Biochemist: Our target is PrgE, a protein from Lactobacillales, and the binder is a 76-residue minibinder.

Target: MKYQRPTNRASGFKQFNVGTHEAKIIKVDKKKSKSDNNMFKLLVEGRNGEKGNYYLTFGTEFTDESLSFLIASIEDAGTDIPDIDFGYNAETFNFLRGKDVFIEVENRSFNGELKPAVTKFLTLEEFENSVSVDESVNEDW

Starting binder: NLYYFDRREHRRRFEAYLRERIPERRRRYGTTEEEDRRFRRKAMRAFEEVESAQTFYALIHMALADGDDYFDGDDD

The predicted pose of the binder on its target:
């Protein structure tokens, strides 16, 4: 066993390892960010019970691109995409719950501490490329 | 490749975002000039570690979600 000091003791949730994963959006919360942006907080769950959050804020020039990457991952993971107005609304909220995705997790600094974060939603091609190269990620040296 | 990150362009977009965000933050929360400079410095440091467009978007989302504390750290 390689010892890895627990890094998220407050949640009690199993964290994702850095790298790419299959996951499911198991919860969506409607929230207002501290910056007063409308926001969805997505809770994603991995195949081994890992949990991670992704924050999708609305009302910025980056919102549509972020949402498009998310929707593309949902499509590639097996969902037909409905003809709805994707945005901060009930139809999008209800659509996102329960959907499979491909994700990437990176270590990022939060409040001065390095923590795993969900940073990307991947197409199937991106996911397959990462898997076909890597399986040695958890390897010994 | 269609997947590589144009750092110069994304830095320009991030700096433009901060130019609008910092005055808004000051109006909303009454921050001092020193707090604004510190916020910008920490934000640019976080940007320097970004290696993809999607990670850049995630950085923006996390910063907005955590409000003004994301870049400052709770110990600083």
């Amino acid at each position: 066993m390689k010892y890895q000091r627990p890094t998220n003791r407050a949640s009690g949730f199993k964290q994702f390892n850095v790298g790419t994963h299959e996951a499911k959006i198991i919860k969506v919360d409607k929230k207002k960010s501290k910056s007063d942006n409308n926001m969805f907080k997505l809770l994603v769950e991995g195949r081994n019970g890992e949990k991670g959050n992704y924050y999708l804020t609305f009302g910025t020039e980056f919102t549509d691109e972020s949402l498009s990457f998310l929707i593309a991952s949902i499509e590639d993971a097996g969902t037909d995409i409905p003809d709805i107005d994707f945005g901060y609304n009930a139809e999008t909220f209800n659509f996102l719950r329960g959907k499979d995705v491909f994700i990437e997790v990176e270590n990022r600094s939060f409040n001065g501490e390095l923590k795993p974060a969900v940073t990307k939603f991947l197409t199937l091609e991106e996911f397959e490329n990462s898997v076909s190269v890597d399986e040695s990620v958890n390897e010994d040296w | 490749n269609l997947y590589y990150f144009d750092r110069r362009e994304h830095r320009r977009r991030f700096e433009a975002y901060l130019r609008e965000r910092i005055p808004e933050r000051r109006r909303r929360y009454g921050t001092t000039e020193e707090e604004d400079r510190r916020f910008r410095r920490k934000a640019m440091r976080a940007f320097e570690e970004v290696e993809s467009a999607q990670t850049f978007y995630a950085l923006i989302h996390m910063a907005l979600a955590d409000g003004d504390d994301y870049f400052d750290g709770d110990d600083d």

What is the site like?

Structural biologist: It spans a helix bearing Phe62 and Phe69, strands carrying Tyr55 and Phe110, and a loop around Lys34. All structures and binding effects here come from computation, not measurement.

Biochemist: What happens to binding in the A65M candidate, altered in the binder's third helix?

Structural biologist: The start has no reliable pose, so Ala65's contacts are unknown. Predicted binding goes down. This candidate cannot be placed either, leaving the drop unexplained.

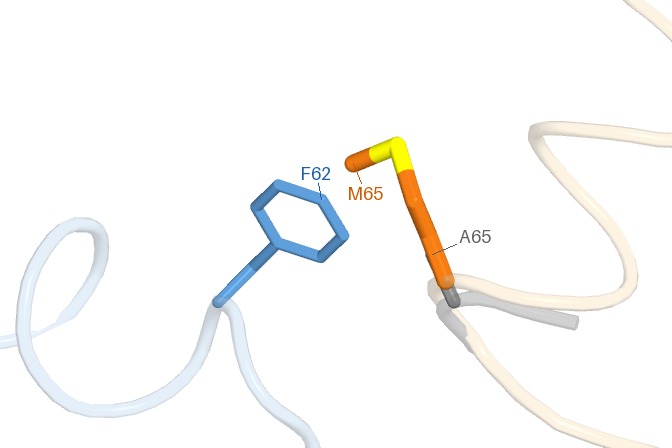
A65M with target Phe62, the old binder overlaid on the new pose (old side chain gray, new orange, target blue). These views use one predicted model apiece and draw its polar contacts as dashes; the text counts only contacts that most of the models share.

Biochemist: Imagine E49R in helix two, with Y57L and A58F in helix three. How would affinity compare?

Structural biologist: Predicted affinity is far higher, making this the running best. Leu57 nestles against target Phe62, Glu65, Ser66 and Phe69, and Phe58 against Tyr54, Ala117, Val118 and Thr119, while Arg49 grazes Arg108. Hydrophobic packing probably anchors helix three, though the substitutions share the credit.

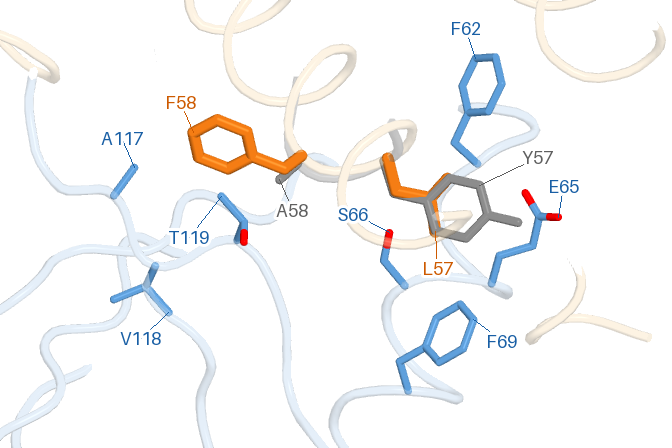
Y57L and A58F with target Phe62, Phe69, Val118 and Thr119.

Biochemist: What if we go with Y17F in helix one?

Structural biologist: Tyr17 makes no lasting target contact. Predicted binding improves, and Phe17 is kept. It meets target Phe62, a greasy neighbor that presumably prefers a ring without a hydroxyl.

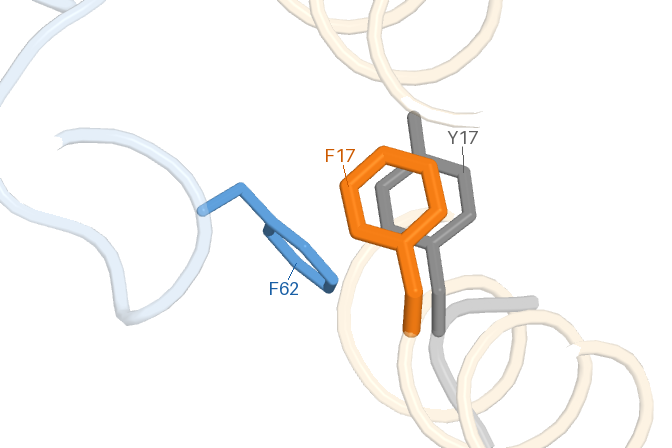
Y17F with target Phe62.

Biochemist: What happens with L64N and A65H, in helix three?

Structural biologist: Leu64 touches target Asn37 and Thr57, its backbone hydrogen-bonding to Ser33; Ala65 rests against target Met39 and Tyr55. Predicted binding falls sharply, and no dependable pose remains. Lost hydrophobic packing, crowding or both could be responsible.

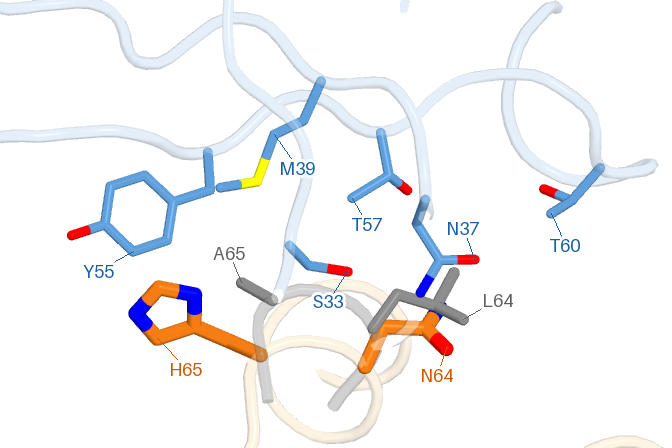
L64N and A65H on the earlier pose, with target Asn37, Met39, Tyr55 and Thr57.

Biochemist: Suppose the running best gains only L2Y, in a loop, and H61Q, in helix three. How does it compare?

Structural biologist: Leu2 touches target Phe69. His61 lies along target Tyr54 through Thr57 and hydrogen-bonds to Thr57 and Ser66. Expected affinity is much lower. Tyr2 reaches target Glu65, Ser68 and Phe69, but Gln61 retains only a bond to Thr57's backbone, suggesting that the histidine's network is missed.

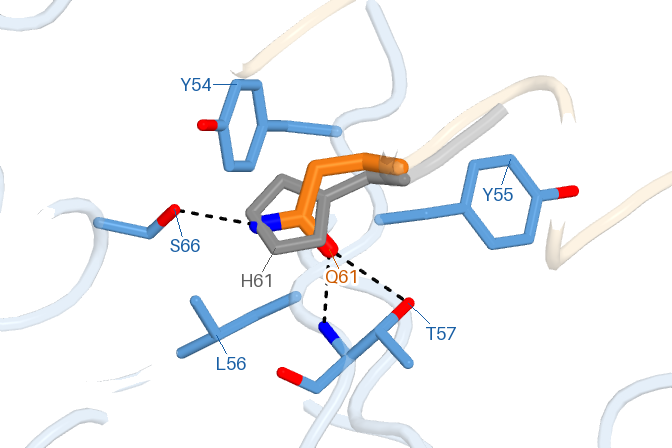
H61Q with target Tyr55, Thr57 and Ser66.

Biochemist: And if we go with L57W and L64Q?

Structural biologist: Leu57 sits against the target helix, and Leu64 against target Asn37 and Thr57. Modelled binding gets much weaker, with no clear pose. Tryptophan may be too bulky, or glutamine too polar.

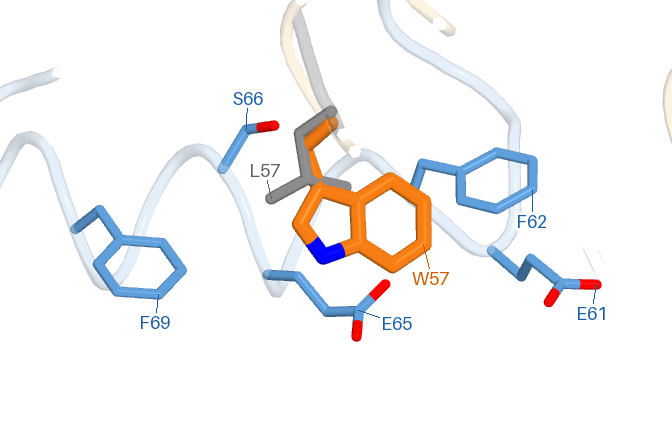
L57W on the earlier pose, with target Phe62, Glu65 and Phe69.

Biochemist: What happens to binding with L2Y and H61D?

Structural biologist: Again, Leu2 meets target Phe69, and His61 bridges the target's strand and helix. Predicted binding drops steeply, and the pose becomes uncertain. Burying aspartate's charge could be costly, but both histidine replacements come with L2Y, so the blame cannot be separated.

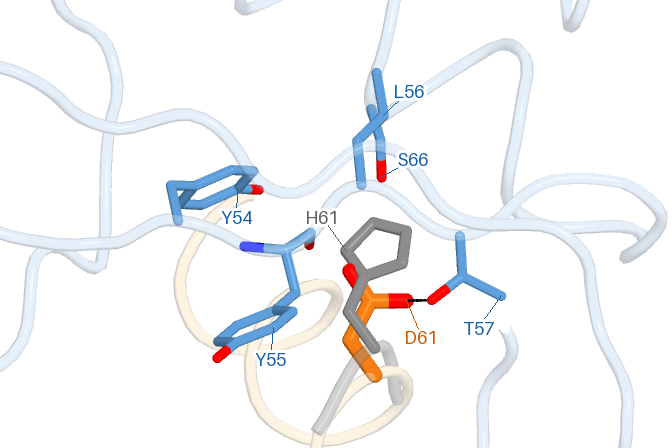
H61D with target Tyr55, Thr57 and Ser66.

Biochemist: Picture the running best with T55Y and L57S, both in helix three. How would affinity compare?

Structural biologist: Thr55 hydrogen-bonds to target Glu106, while Leu57 contacts target Phe62 and Phe69. Computed affinity is far lower, without a trustworthy pose. Tyrosine may disrupt that bond, and serine offers the rings little hydrophobic surface.

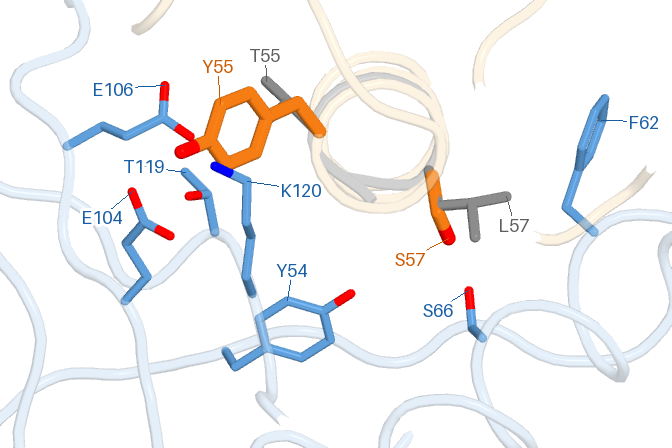
T55Y and L57S on the earlier pose, with target Phe62, Ser66 and Glu106.

Biochemist: What if we choose A65W?

Structural biologist: Ala65 tucks against target Met39 and Tyr55. Predicted binding weakens. Trp65 keeps both and adds Ser33, but binder Phe58 loses target Tyr54. Given the methionine and histidine candidates, I infer that this position prefers something small.

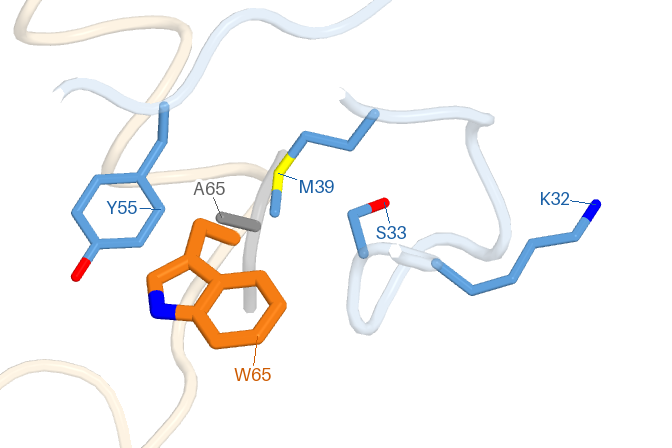
A65W with target Ser33, Met39 and Tyr55.

Biochemist: What happens in the D66M candidate, next along helix three?

Structural biologist: Asp66 only brushes target Lys34. Binding is expected to go down. Met66 reaches target Phe110 and bonds through its backbone to Lys34, but binder Arg13 loses its salt bridge to Glu61, and binder Tyr29 and Phe58 lose some packing. Those losses may outweigh the gains.

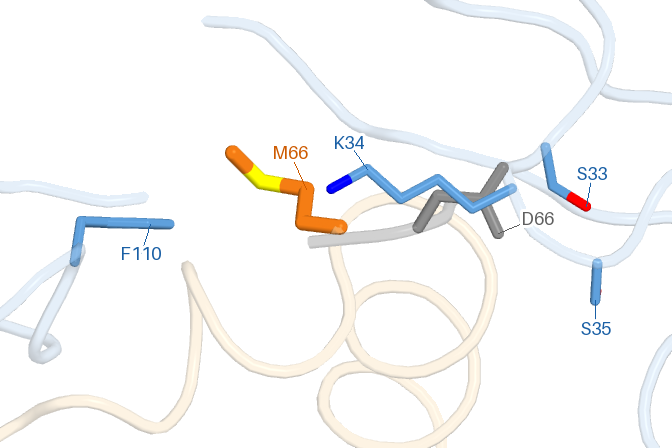
D66M with target Lys34 and Phe110.

Biochemist: Imagine A53V and D66L instead, both in helix three. Where would affinity stand?

Structural biologist: Ala53 scarcely reaches target Phe69, as Asp66 scarcely reaches Lys34. Predicted affinity is higher, giving a new running best. Val53 presses against Phe69, Leu66 covers target Tyr55 and Phe110, and binder Leu64 gains backbone bonds to Lys34 and Ser35. Either substitution may help by covering aromatic surface, although methionine's result suggests shape matters at 66.

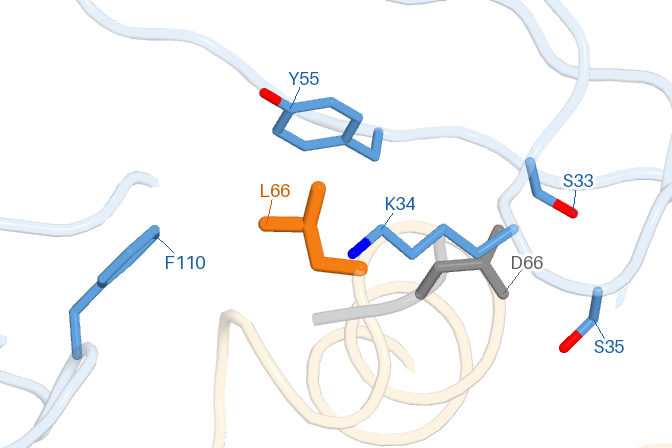
D66L with target Lys34, Tyr55 and Phe110.

Biochemist: What if we go with Y70Q and D72H in the binder's tail?

Structural biologist: Tyr70 lies against target Phe110 and hydrogen-bonds to the backbone of Ser109 and Asn111; Asp72 skims Asn111. Predicted binding gets far weaker. Gln70 keeps Phe110 but neither bond, His72 has no stable partner, and binder Asp69 loses its salt bridge to Lys34. The tail seems to loosen.

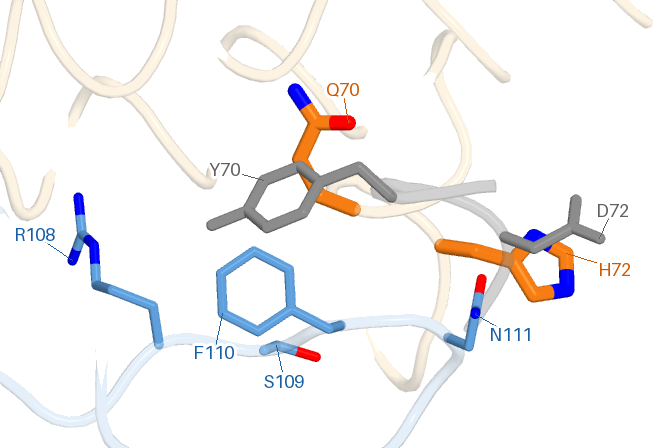
Y70Q and D72H with target Ser109, Phe110 and Asn111.

Biochemist: What happens with R13E, in helix one, plus L57F?

Structural biologist: Arg13 touches target Phe62 and forms a salt bridge with Glu65; Leu57 contacts both, plus Phe69. Computed binding goes far down, with no settled pose. Glutamate could repel Glu65, and phenylalanine could overfill leucine's space.

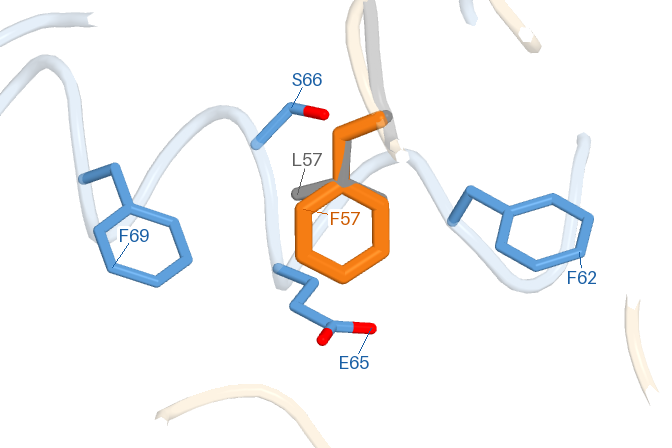
L57F on the earlier pose, with target Phe62, Glu65 and Phe69.

Biochemist: Imagine changing only R21L, in helix one, and R49E. How would affinity compare?

Structural biologist: Arg21 hydrogen-bonds to target Ser35. Arg49's backbone bonds to target Arg108, but their positive charges sit close. Modelled affinity is higher, and both substitutions carry forward. Leu21 and the restored Glu49 only graze those respective partners, so relief of repulsion is plausible, though Leu21 may contribute.

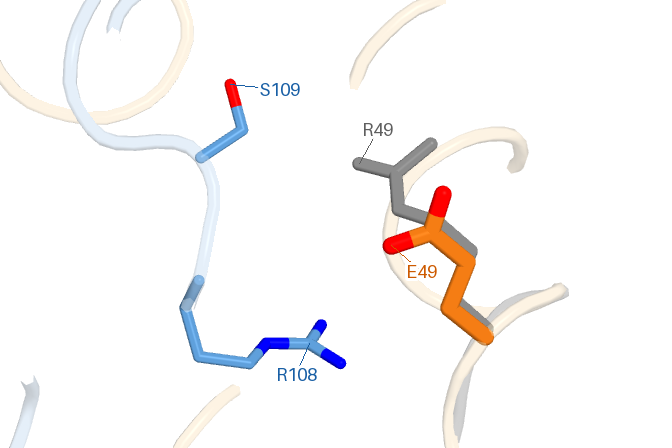
R49E with target Arg108 and Ser109.

Biochemist: And if we take V50E, in the loop before helix three, with L66D?

Structural biologist: Val50 hardly contacts target Arg108, while Leu66 covers target Tyr55 and Phe110. Predicted binding weakens. Glu50 gains a salt bridge to Arg108, but Asp66 merely brushes Phe110, and binder Thr55 loses its bond to Glu106. The new charge pair apparently cannot compensate.

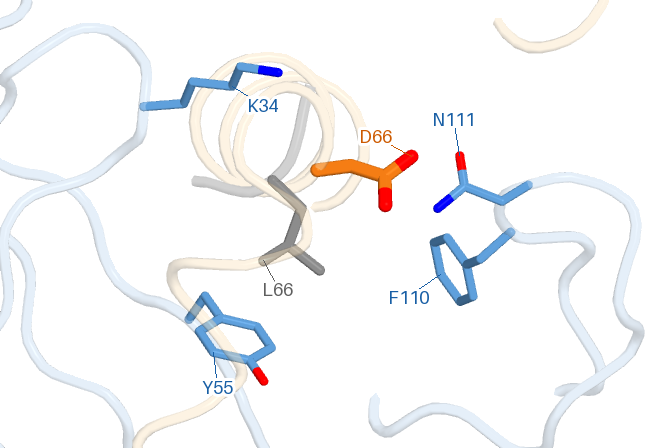
L66D with target Tyr55 and Phe110.

Biochemist: What happens to binding with H61S and Y70F?

Structural biologist: His61 bonds to target Thr57 and Ser66, and Tyr70 to target Ser109 and Asn111. It is predicted to go down. Ser61 bonds only to target Tyr55's backbone, and Phe70 keeps Phe110 without tyrosine's hydrogen bonds. Either loss could explain it.

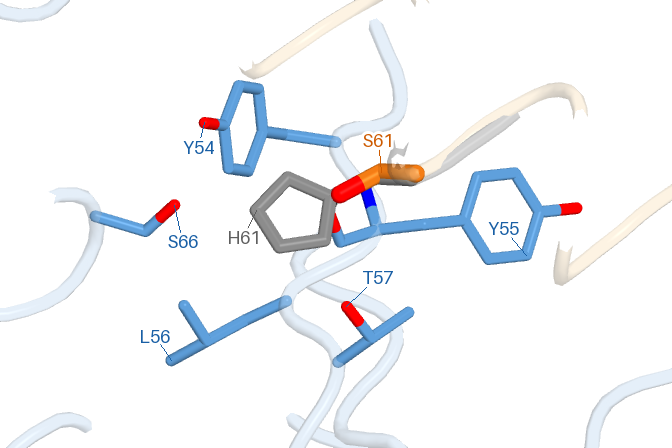
H61S with target Tyr55, Thr57 and Ser66.

Biochemist: Which candidate ranks best overall?

Structural biologist: The one carrying Y17F, R21L, A53V, Y57L, A58F and D66L, predicted to bind far better than the start, in a well-defined pose.

Its sequence: NLYYFDRREHRRRFEAFLRELIPERRRRYGTTEEEDRRFRRKAMRAFEEVESVQTFLFLIHMALALGDDYFDGDDD

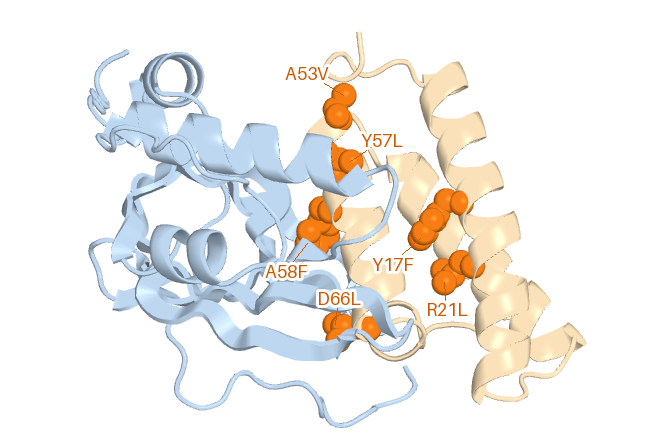
The final complex, target pale blue and binder pale orange, with side chains differing from the start as orange spheres.

Biochemist: So what does this target want from a binder?

Structural biologist: The predictions favor hydrophobic cover for its aromatic residues: binder Phe17, Val53 and Leu57 over the Phe62 and Phe69 patch, Phe58 against target Tyr54, and Leu66 against target Tyr55 and Phe110. They favor rings that also hydrogen-bond at binder positions 61 and 70, leucine at 64, small alanine at 65, and Arg13 and Thr55 paired with target glutamates.

Many of these preferences rest on combined substitutions. With that caution, the predictions argue against aromatics or serine at 57, polar side chains at 64, bulk at 65, aspartate or methionine at 66, and positive charge beside target Arg108.